# Mutating a minibinder against a nucleotidyltransferase family protein

Our target is a nucleotidyltransferase family protein from Mucilaginibacter.

Target sequence: MLHPIIQAQLPIIVRLFETHNVKRAYAFGSVINDNFNDSSDIDLLVDFDDTVNTLDRGRIWWDLHDELRSLFNREVDLLINGSLKNPYLRADIDEKKQLIYAA

Starting binder: MSERSEYSEEEQRRLLREFLELMEERFERYRKEPLSLPKMIKKFRILYDWFMEDVGGDDEEFIREAREMFMEFLRRVRRRLQ

Backbone model:
Amino acid sequence: MLHPIIQAQLPIIVRLFETHNVKRAYAFGSVINDNFNDSSDIDLLVDFDDTVNTLDRGRIWWDLHDELRSLFNREVDLLINGSLKNPYLRADIDEKKQLIYAA
Amino acid sequence: MSERSEYSEEEQRRLLREFLELMEERFERYRKEPLSLPKMIKKFRILYDWFMEDVGGDDEEFIREAREMFMEFLRRVRRRLQ
Repeated sequence: MLHPIIQAQLPIIVRLFETHNVKRAYAFGSVINDNFNDSSDIDLLVDFDDTVNTLDRGRIWWDLHDELRSLFNREVDLLINGSLKNPYLRADIDEKKQLIYAA
Repeated sequence: MSERSEYSEEEQRRLLREFLELMEERFERYRKEPLSLPKMIKKFRILYDWFMEDVGGDDEEFIREAREMFMEFLRRVRRRLQ
């Protein structure tokens, strides 16, 4: 089940993903285990829709990142799935990640 | 499969310049907020890696030049926050 901090904001988060060309989004890290606390970052992994050109990708990522930080009132670690190159890190995240949104 | 480095050398350099301008704009915004230097650098690194995945292709000279310009940007960020 999704952590309460995500669950409480889910309608807003879904709208943010819908309006920022996100195809899929996942939570990972401490927010999906027992180690999450008041000082923890929110770790998210996103896939963006391929239709966004390169420069717009940067602007969209920053806009989404800033809105999520504001929503959660804490740091958000917003990773991009297509850019993860370390296969061991990717395998660890893939094993444990929780789906939040799929378009 | 997405297009691999369809950009000419002129386009790659233009896109890199505009990408770094975006980074500088966002740095100036975050300089006014309580965001730690390591966290700020991580955000720039995430976007740089994503940018290079799309624009960098297999052009070793462009990749080397882009890395040098990005590292110089990060050095400027470090100096301005110390």

Every structure here, and every gain or loss in binding, is a computed prediction that no experiment has checked.

## 1. L22I+K39N+K42S

We begin with L22I+K39N+K42S, which is predicted to be very harmful, so we keep the starting design. In the binder's first helix, Leu22 lies against the target's Gly58 and Trp62, whereas isoleucine meets Leu55 and Arg59. In its second helix, replacing Lys39 and Lys42 removes salt bridges to the target's Asp41 and Asp77. The whole binder also shifts, so we cannot single out a cause.

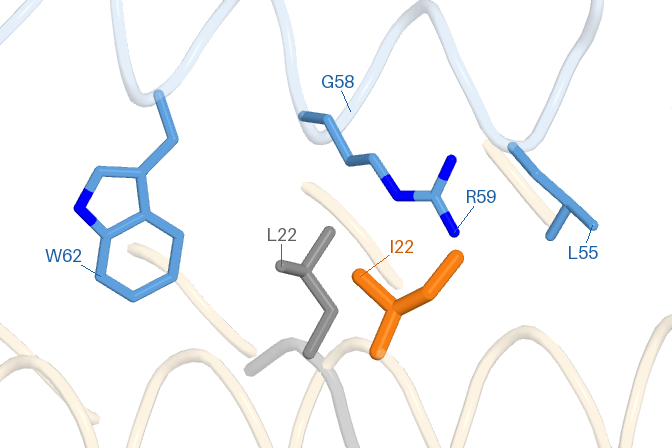
L22I is shown near target Leu55, Gly58, Arg59 and Trp62, with the old side chain gray, the new one orange and target residues blue. Dashes in these pictures mark polar contacts in a single prediction; the text counts only contacts that most of the models share.

## 2. K39H+W50D

K39H+W50D is predicted to be helpful, and both mutations carry forward into the best design so far. The binder's Trp50, in helix 2, covers target Phe48, Arg57, Trp61 and Ile80. Aspartate gives up the aromatic neighbors but forms a salt bridge with Arg57. Binder position 39, meanwhile, trades its bridge to target Asp41 for contact with Glu75. Pairing with the arginine plausibly outweighs the lost bulk, though the histidine may contribute.

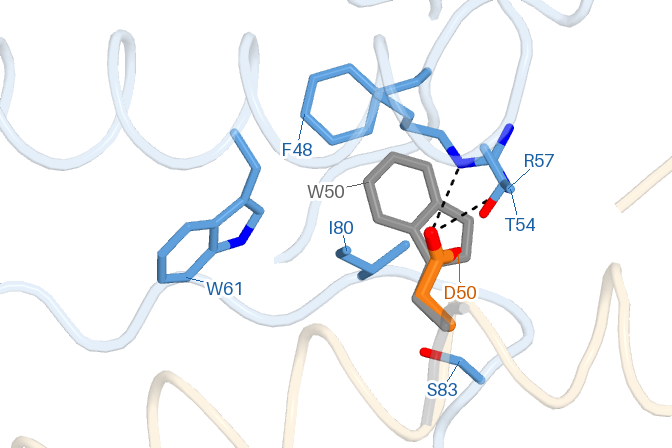
W50D is shown among target Phe48, Arg57, Trp61 and Ile80.

## 3. F51T+D54T

Next comes F51T+D54T, predicted to be harmful. Both new threonines, in the binder's helix 2, still reach the target's Thr54. But binder position 51 loses its large ring, and position 54, now uncharged, loses its salt bridge to target Arg57. Either loss could account for the result.

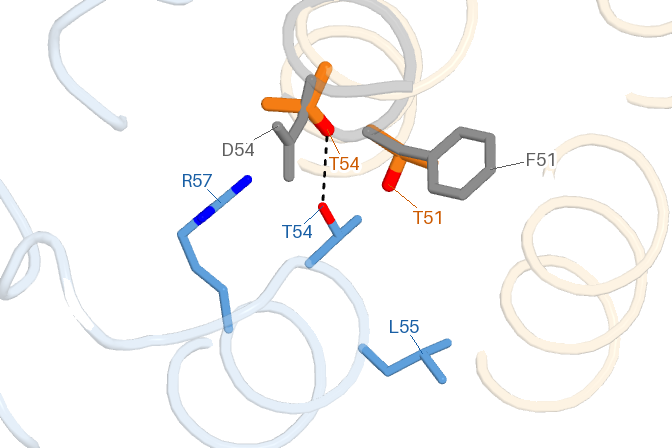
F51T and D54T appear beside target Thr54, Leu55 and Arg57.

## 4. M1N+K43H

The mutant M1N+K43H is predicted to be harmless, but with no gain we leave it behind. The binder's first residue has no stable target contact in either form. Its Lys43, in helix 2, rests against target Trp61, Trp62 and His65, hydrogen-bonds to His65 and the Val76 backbone, and pairs with Glu75. Histidine stays against Trp61 and His65 and hydrogen-bonds to Glu75, which may be enough to stand in for lysine.

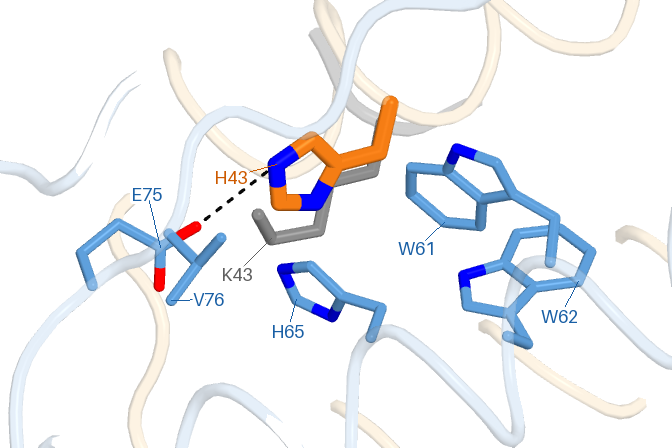
K43H is drawn with target Trp61, Trp62, His65, Glu75 and Val76.

## 5. I46D+L47A

I46D+L47A is predicted to be severely harmful. In the best design so far, these helix 2 residues meet a hydrophobic surface: Ile46 touches target Trp61, Leu79 and Ile80, and Leu47 touches target Gly58, Trp61 and Trp62. The mutant cannot be placed reliably, so we have no new contacts to inspect. Putting a charge on that surface while shrinking its neighbor probably undermines the core of the interface.

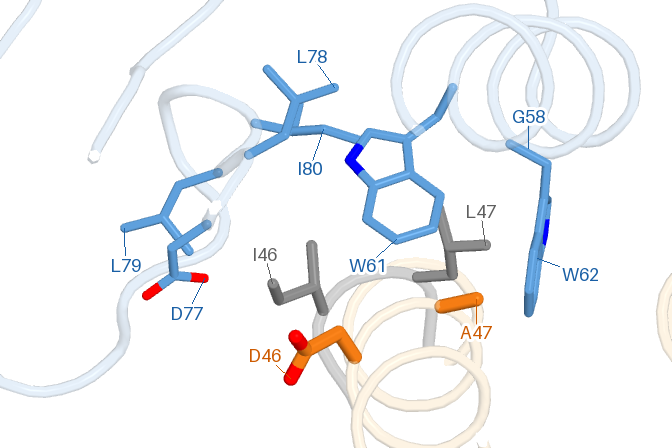
I46D and L47A are shown with target Gly58, Trp61, Trp62, Leu79 and Ile80.

## 6. K42E+D50Q

Now take K42E+D50Q, which is also predicted to be very harmful. Reversing the charge at binder position 42 breaks its salt bridge to target Asp77. Glutamine at binder position 50 still touches target Ile80 but loses the bridge to Arg57. This suggests that complementary charges matter, although we cannot separate the two effects.

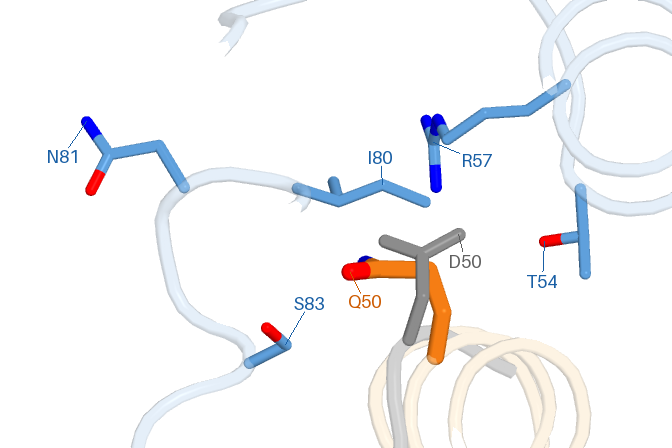
D50Q appears with target Thr54, Arg57, Ile80 and Ser83.

## 7. S2R+L47I+V55Y

The combination S2R+L47I+V55Y is predicted to be harmful. Binder position 2, in a loop, makes no lasting contact either way. The binder's Ile47 meets the same target residues as leucine, Gly58, Trp61 and Trp62, and its Tyr55 meets target Thr54 just as valine does. The contacts do not explain this result.

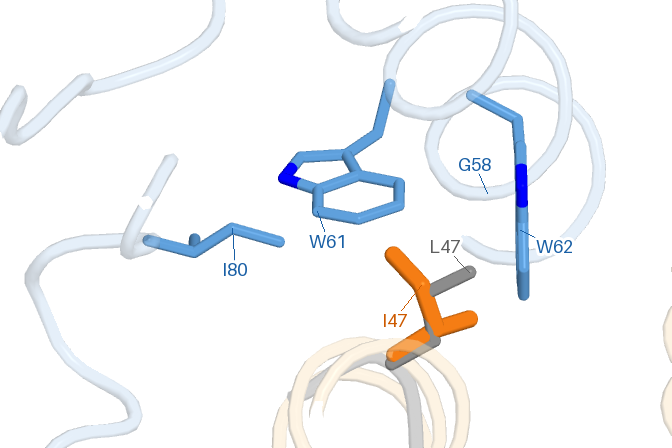
L47I is drawn beside target Gly58, Trp61, Trp62 and Ile80.

## 8. L35Q+I46L

L35Q+I46L is predicted to be harmless, and is not kept. Binder position 35, in a loop, only grazes the target before and after. Leucine at binder position 46 holds on to target Trp61 while letting go of Leu79 and Ile80. Staying hydrophobic may suffice, or new links may compensate: binder Arg29 pairs with target Asp66, and binder Asp50 hydrogen-bonds to target Ser83.

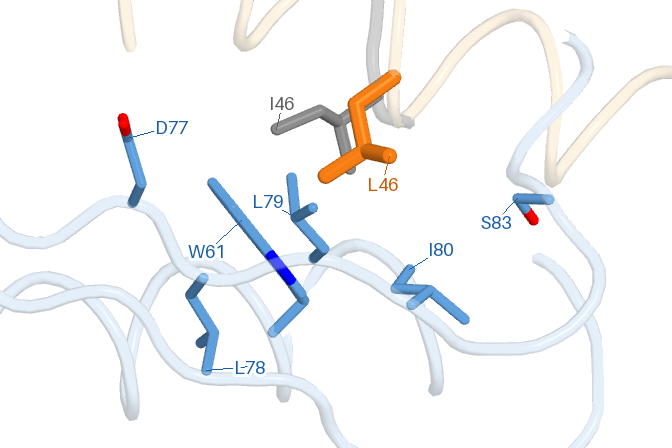
I46L is shown near target Trp61, Leu79, Ile80 and Ser83.

## 9. S2A+L22Q+F51A

With S2A+L22Q+F51A, the change is predicted to be harmful. Binder position 2 again has no steady partner. The binder's Gln22 leaves target Gly58, stays against Arg59 and hydrogen-bonds to the Leu55 backbone, while its Ala51 scarcely reaches target Thr54. Binder Leu47 also slips off Gly58. The new hydrogen bond seems not to repay the lost nonpolar packing.

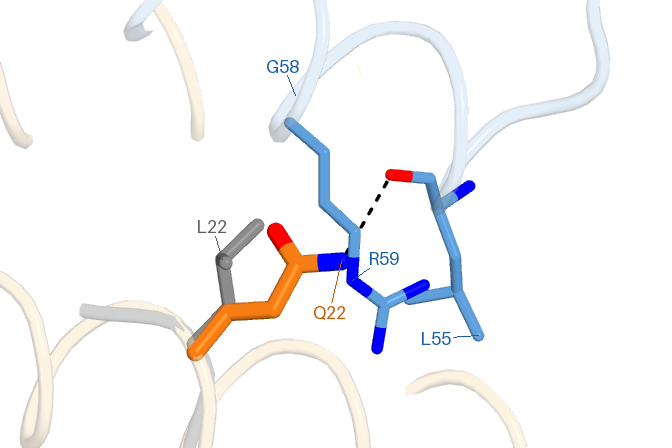
L22Q appears alongside target Leu55, Gly58 and Arg59.

## 10. K43E+I46Y+F51V

K43E+I46Y+F51V is predicted to be strongly harmful. Glutamate at binder position 43 finds a salt bridge with target Arg69, but abandons Glu75 and the Val76 backbone. The binder's Tyr46 keeps isoleucine's partners and adds target Ser83 and a hydrogen bond to the Ile80 backbone, and its Val51 still touches target Thr54. Binder Lys42, however, loses target Asp77. The added contacts may count for less than the lysines' lost pairings with this acidic patch.

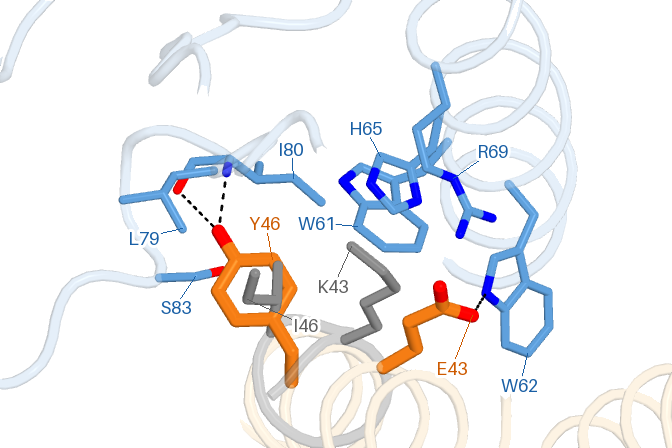
K43E and I46Y are drawn among target Trp61, Trp62, His65, Arg69, Ile80 and Ser83.

## 11. L15M+D49E+D50A

We turn to L15M+D49E+D50A, predicted to be very harmful. Methionine at binder position 15, in helix 1, only brushes target Leu55, where leucine sits snugly. In helix 2, the binder's Glu49 gains a salt bridge to target Lys85, but its Ala50 loses target Ile80 and holds Arg57 only through a backbone hydrogen bond. As in mutant 6, removing Asp50 accompanies a large setback, which suggests that its charge matters.

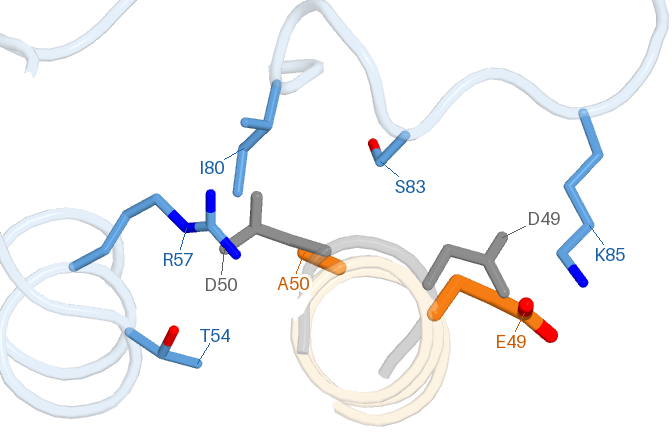
D49E and D50A are shown with target Arg57, Ile80, Ser83 and Lys85.

## 12. K42A+I46N

The pair K42A+I46N is predicted to be harmful. Alanine at binder position 42 cannot bridge to target Asp77. The binder's Asn46 keeps target Leu79 and hydrogen-bonds to Ser83 and the Leu78 backbone, but leaves Trp61 and Ile80. These polar bonds appear to be a poor exchange for a salt bridge and hydrophobic packing.

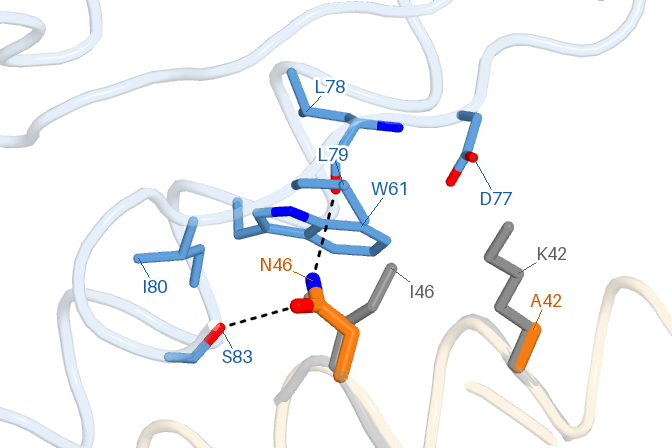
K42A and I46N appear near target Trp61, Asp77, Leu78, Leu79 and Ser83.

## 13. E18Q+F19W+M69R

E18Q+F19W+M69R is predicted to be helpful, and all three mutations join the best design so far. In helix 1, the binder's Phe19 hardly reaches target Leu55, whereas the larger tryptophan settles against it. Binder position 18 touches that same leucine before and after, and position 69, in helix 3, has no stable target contact. Better coverage of Leu55 is a reasonable explanation, but the other two mutations alter the binder's charge and may share the credit.

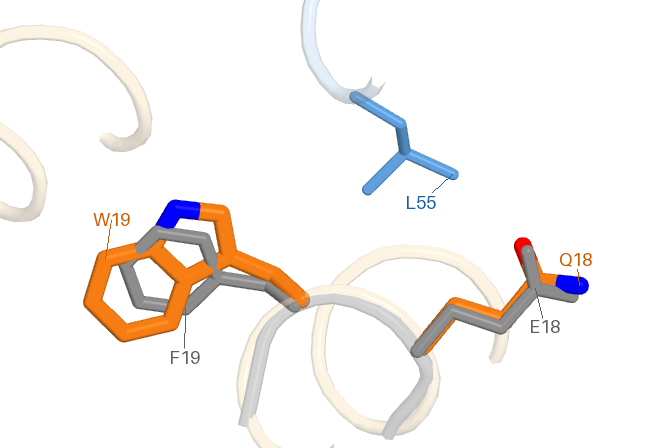
E18Q and F19W are drawn beside target Leu55.

## 14. L22M+M23F

Against this updated design, L22M+M23F is predicted to be harmful. The binder's Met22 retains target Gly58 and Arg59 and adds Trp62, while its Phe23 loses methionine's faint touch on Trp62. Binder Trp19 even gains contact with target Thr54 and Gly58. Nothing here clearly explains the decline.

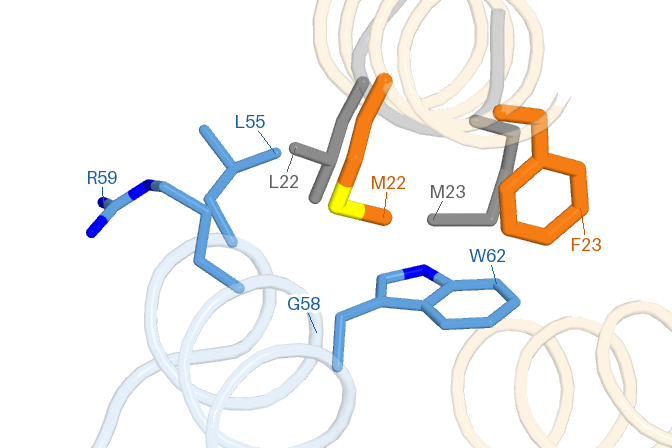
L22M and M23F are shown near target Leu55, Gly58, Arg59 and Trp62.

## 15. R29K+L35V

R29K+L35V is predicted to be harmless, leaving the best design so far in place. In helix 1, the binder's Arg29 only skims target Asp63, whereas lysine pairs with Asp66. Binder position 35 remains marginal. The new bridge may be offset at binder Lys43, which loses its bond to the target's Val76 backbone and sits near the like-charged Arg69.

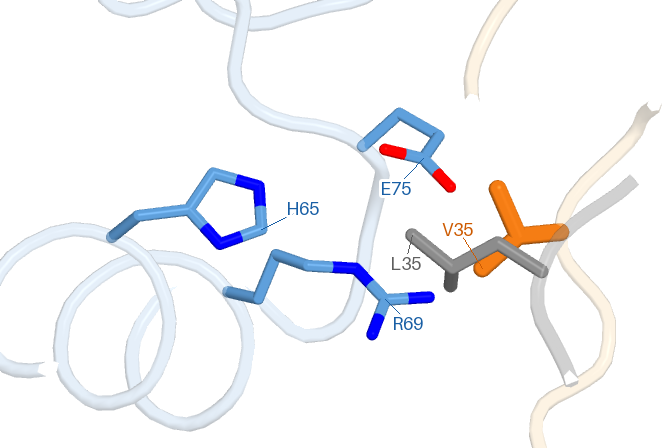
L35V appears with target His65, Arg69 and Glu75.

## 16. S36L+E53V+E68R

The mutant S36L+E53V+E68R is predicted to be neutral, and is not adopted. Leucine at binder loop position 36 reaches target Arg69, where serine has no stable partner. In helix 2, binder position 53 moves from grazing target Gly82 to resting on Ser83, while position 68, in helix 3, stays out of the interface. Extra contacts at these edges seem to add little.

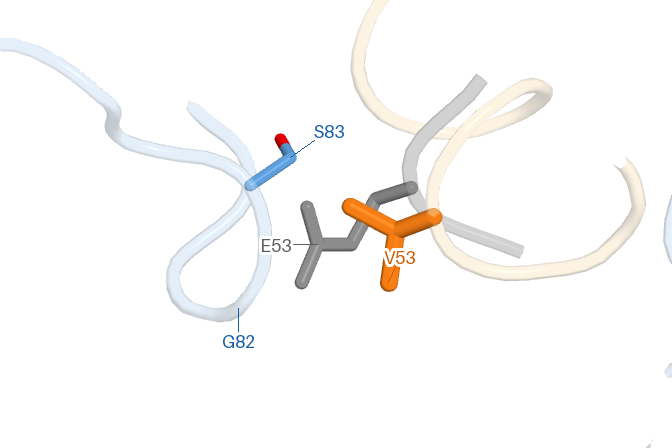
E53V is drawn next to target Gly82 and Ser83.

## What this target wants from a binder

The best design overall is mutant 13, which carries E18Q+F19W+K39H+W50D+M69R and is predicted to bind far better than the start.

Final binder: MSERSEYSEEEQRRLLRQWLELMEERFERYRKEPLSLPHMIKKFRILYDDFMEDVGGDDEEFIREARERFMEFLRRVRRRLQ

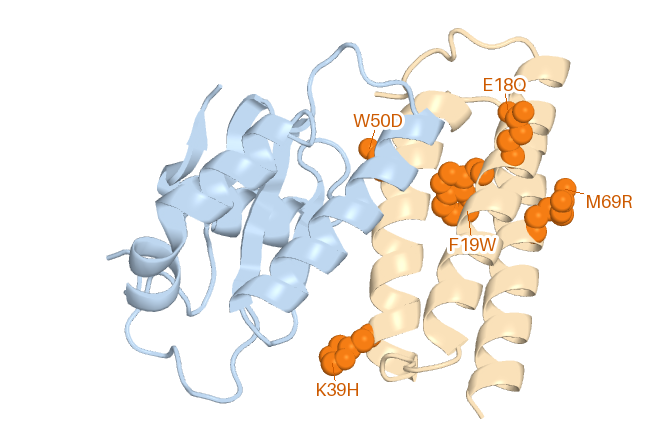
The whole final complex is shown with the target pale blue, the binder pale orange and the side chains that differ from the start as orange spheres.

So what do we take away? Every mutant combines changes, so our lessons about single positions are inferences. The predictions favor a hydrophobic center, with binder Phe44, Ile46 and Leu47 over the surface formed by target Trp61, Trp62, Leu79 and Ile80. Leucine appears acceptable at position 46. Alongside, they favor binder Leu22 against target Gly58 and Arg59, binder Phe51 against target Thr54, and binder Leu15 and Trp19 around target Leu55.

Around that center, they favor matched charges. The binder's Asp50 and Asp54 pair with target Arg57, and its Lys42 and Lys43 pair with target Asp77 and Glu75, with histidine tolerated at 43.

They disfavor mutants that reverse those lysines' charges, neutralize binder position 42, 50 or 54, put a polar group at 46, shrink Phe51, or replace Leu22 or Leu47, even with similar side chains. New contacts at the rim bring little predicted benefit, so the hydrophobic center and its flanking salt bridges come first.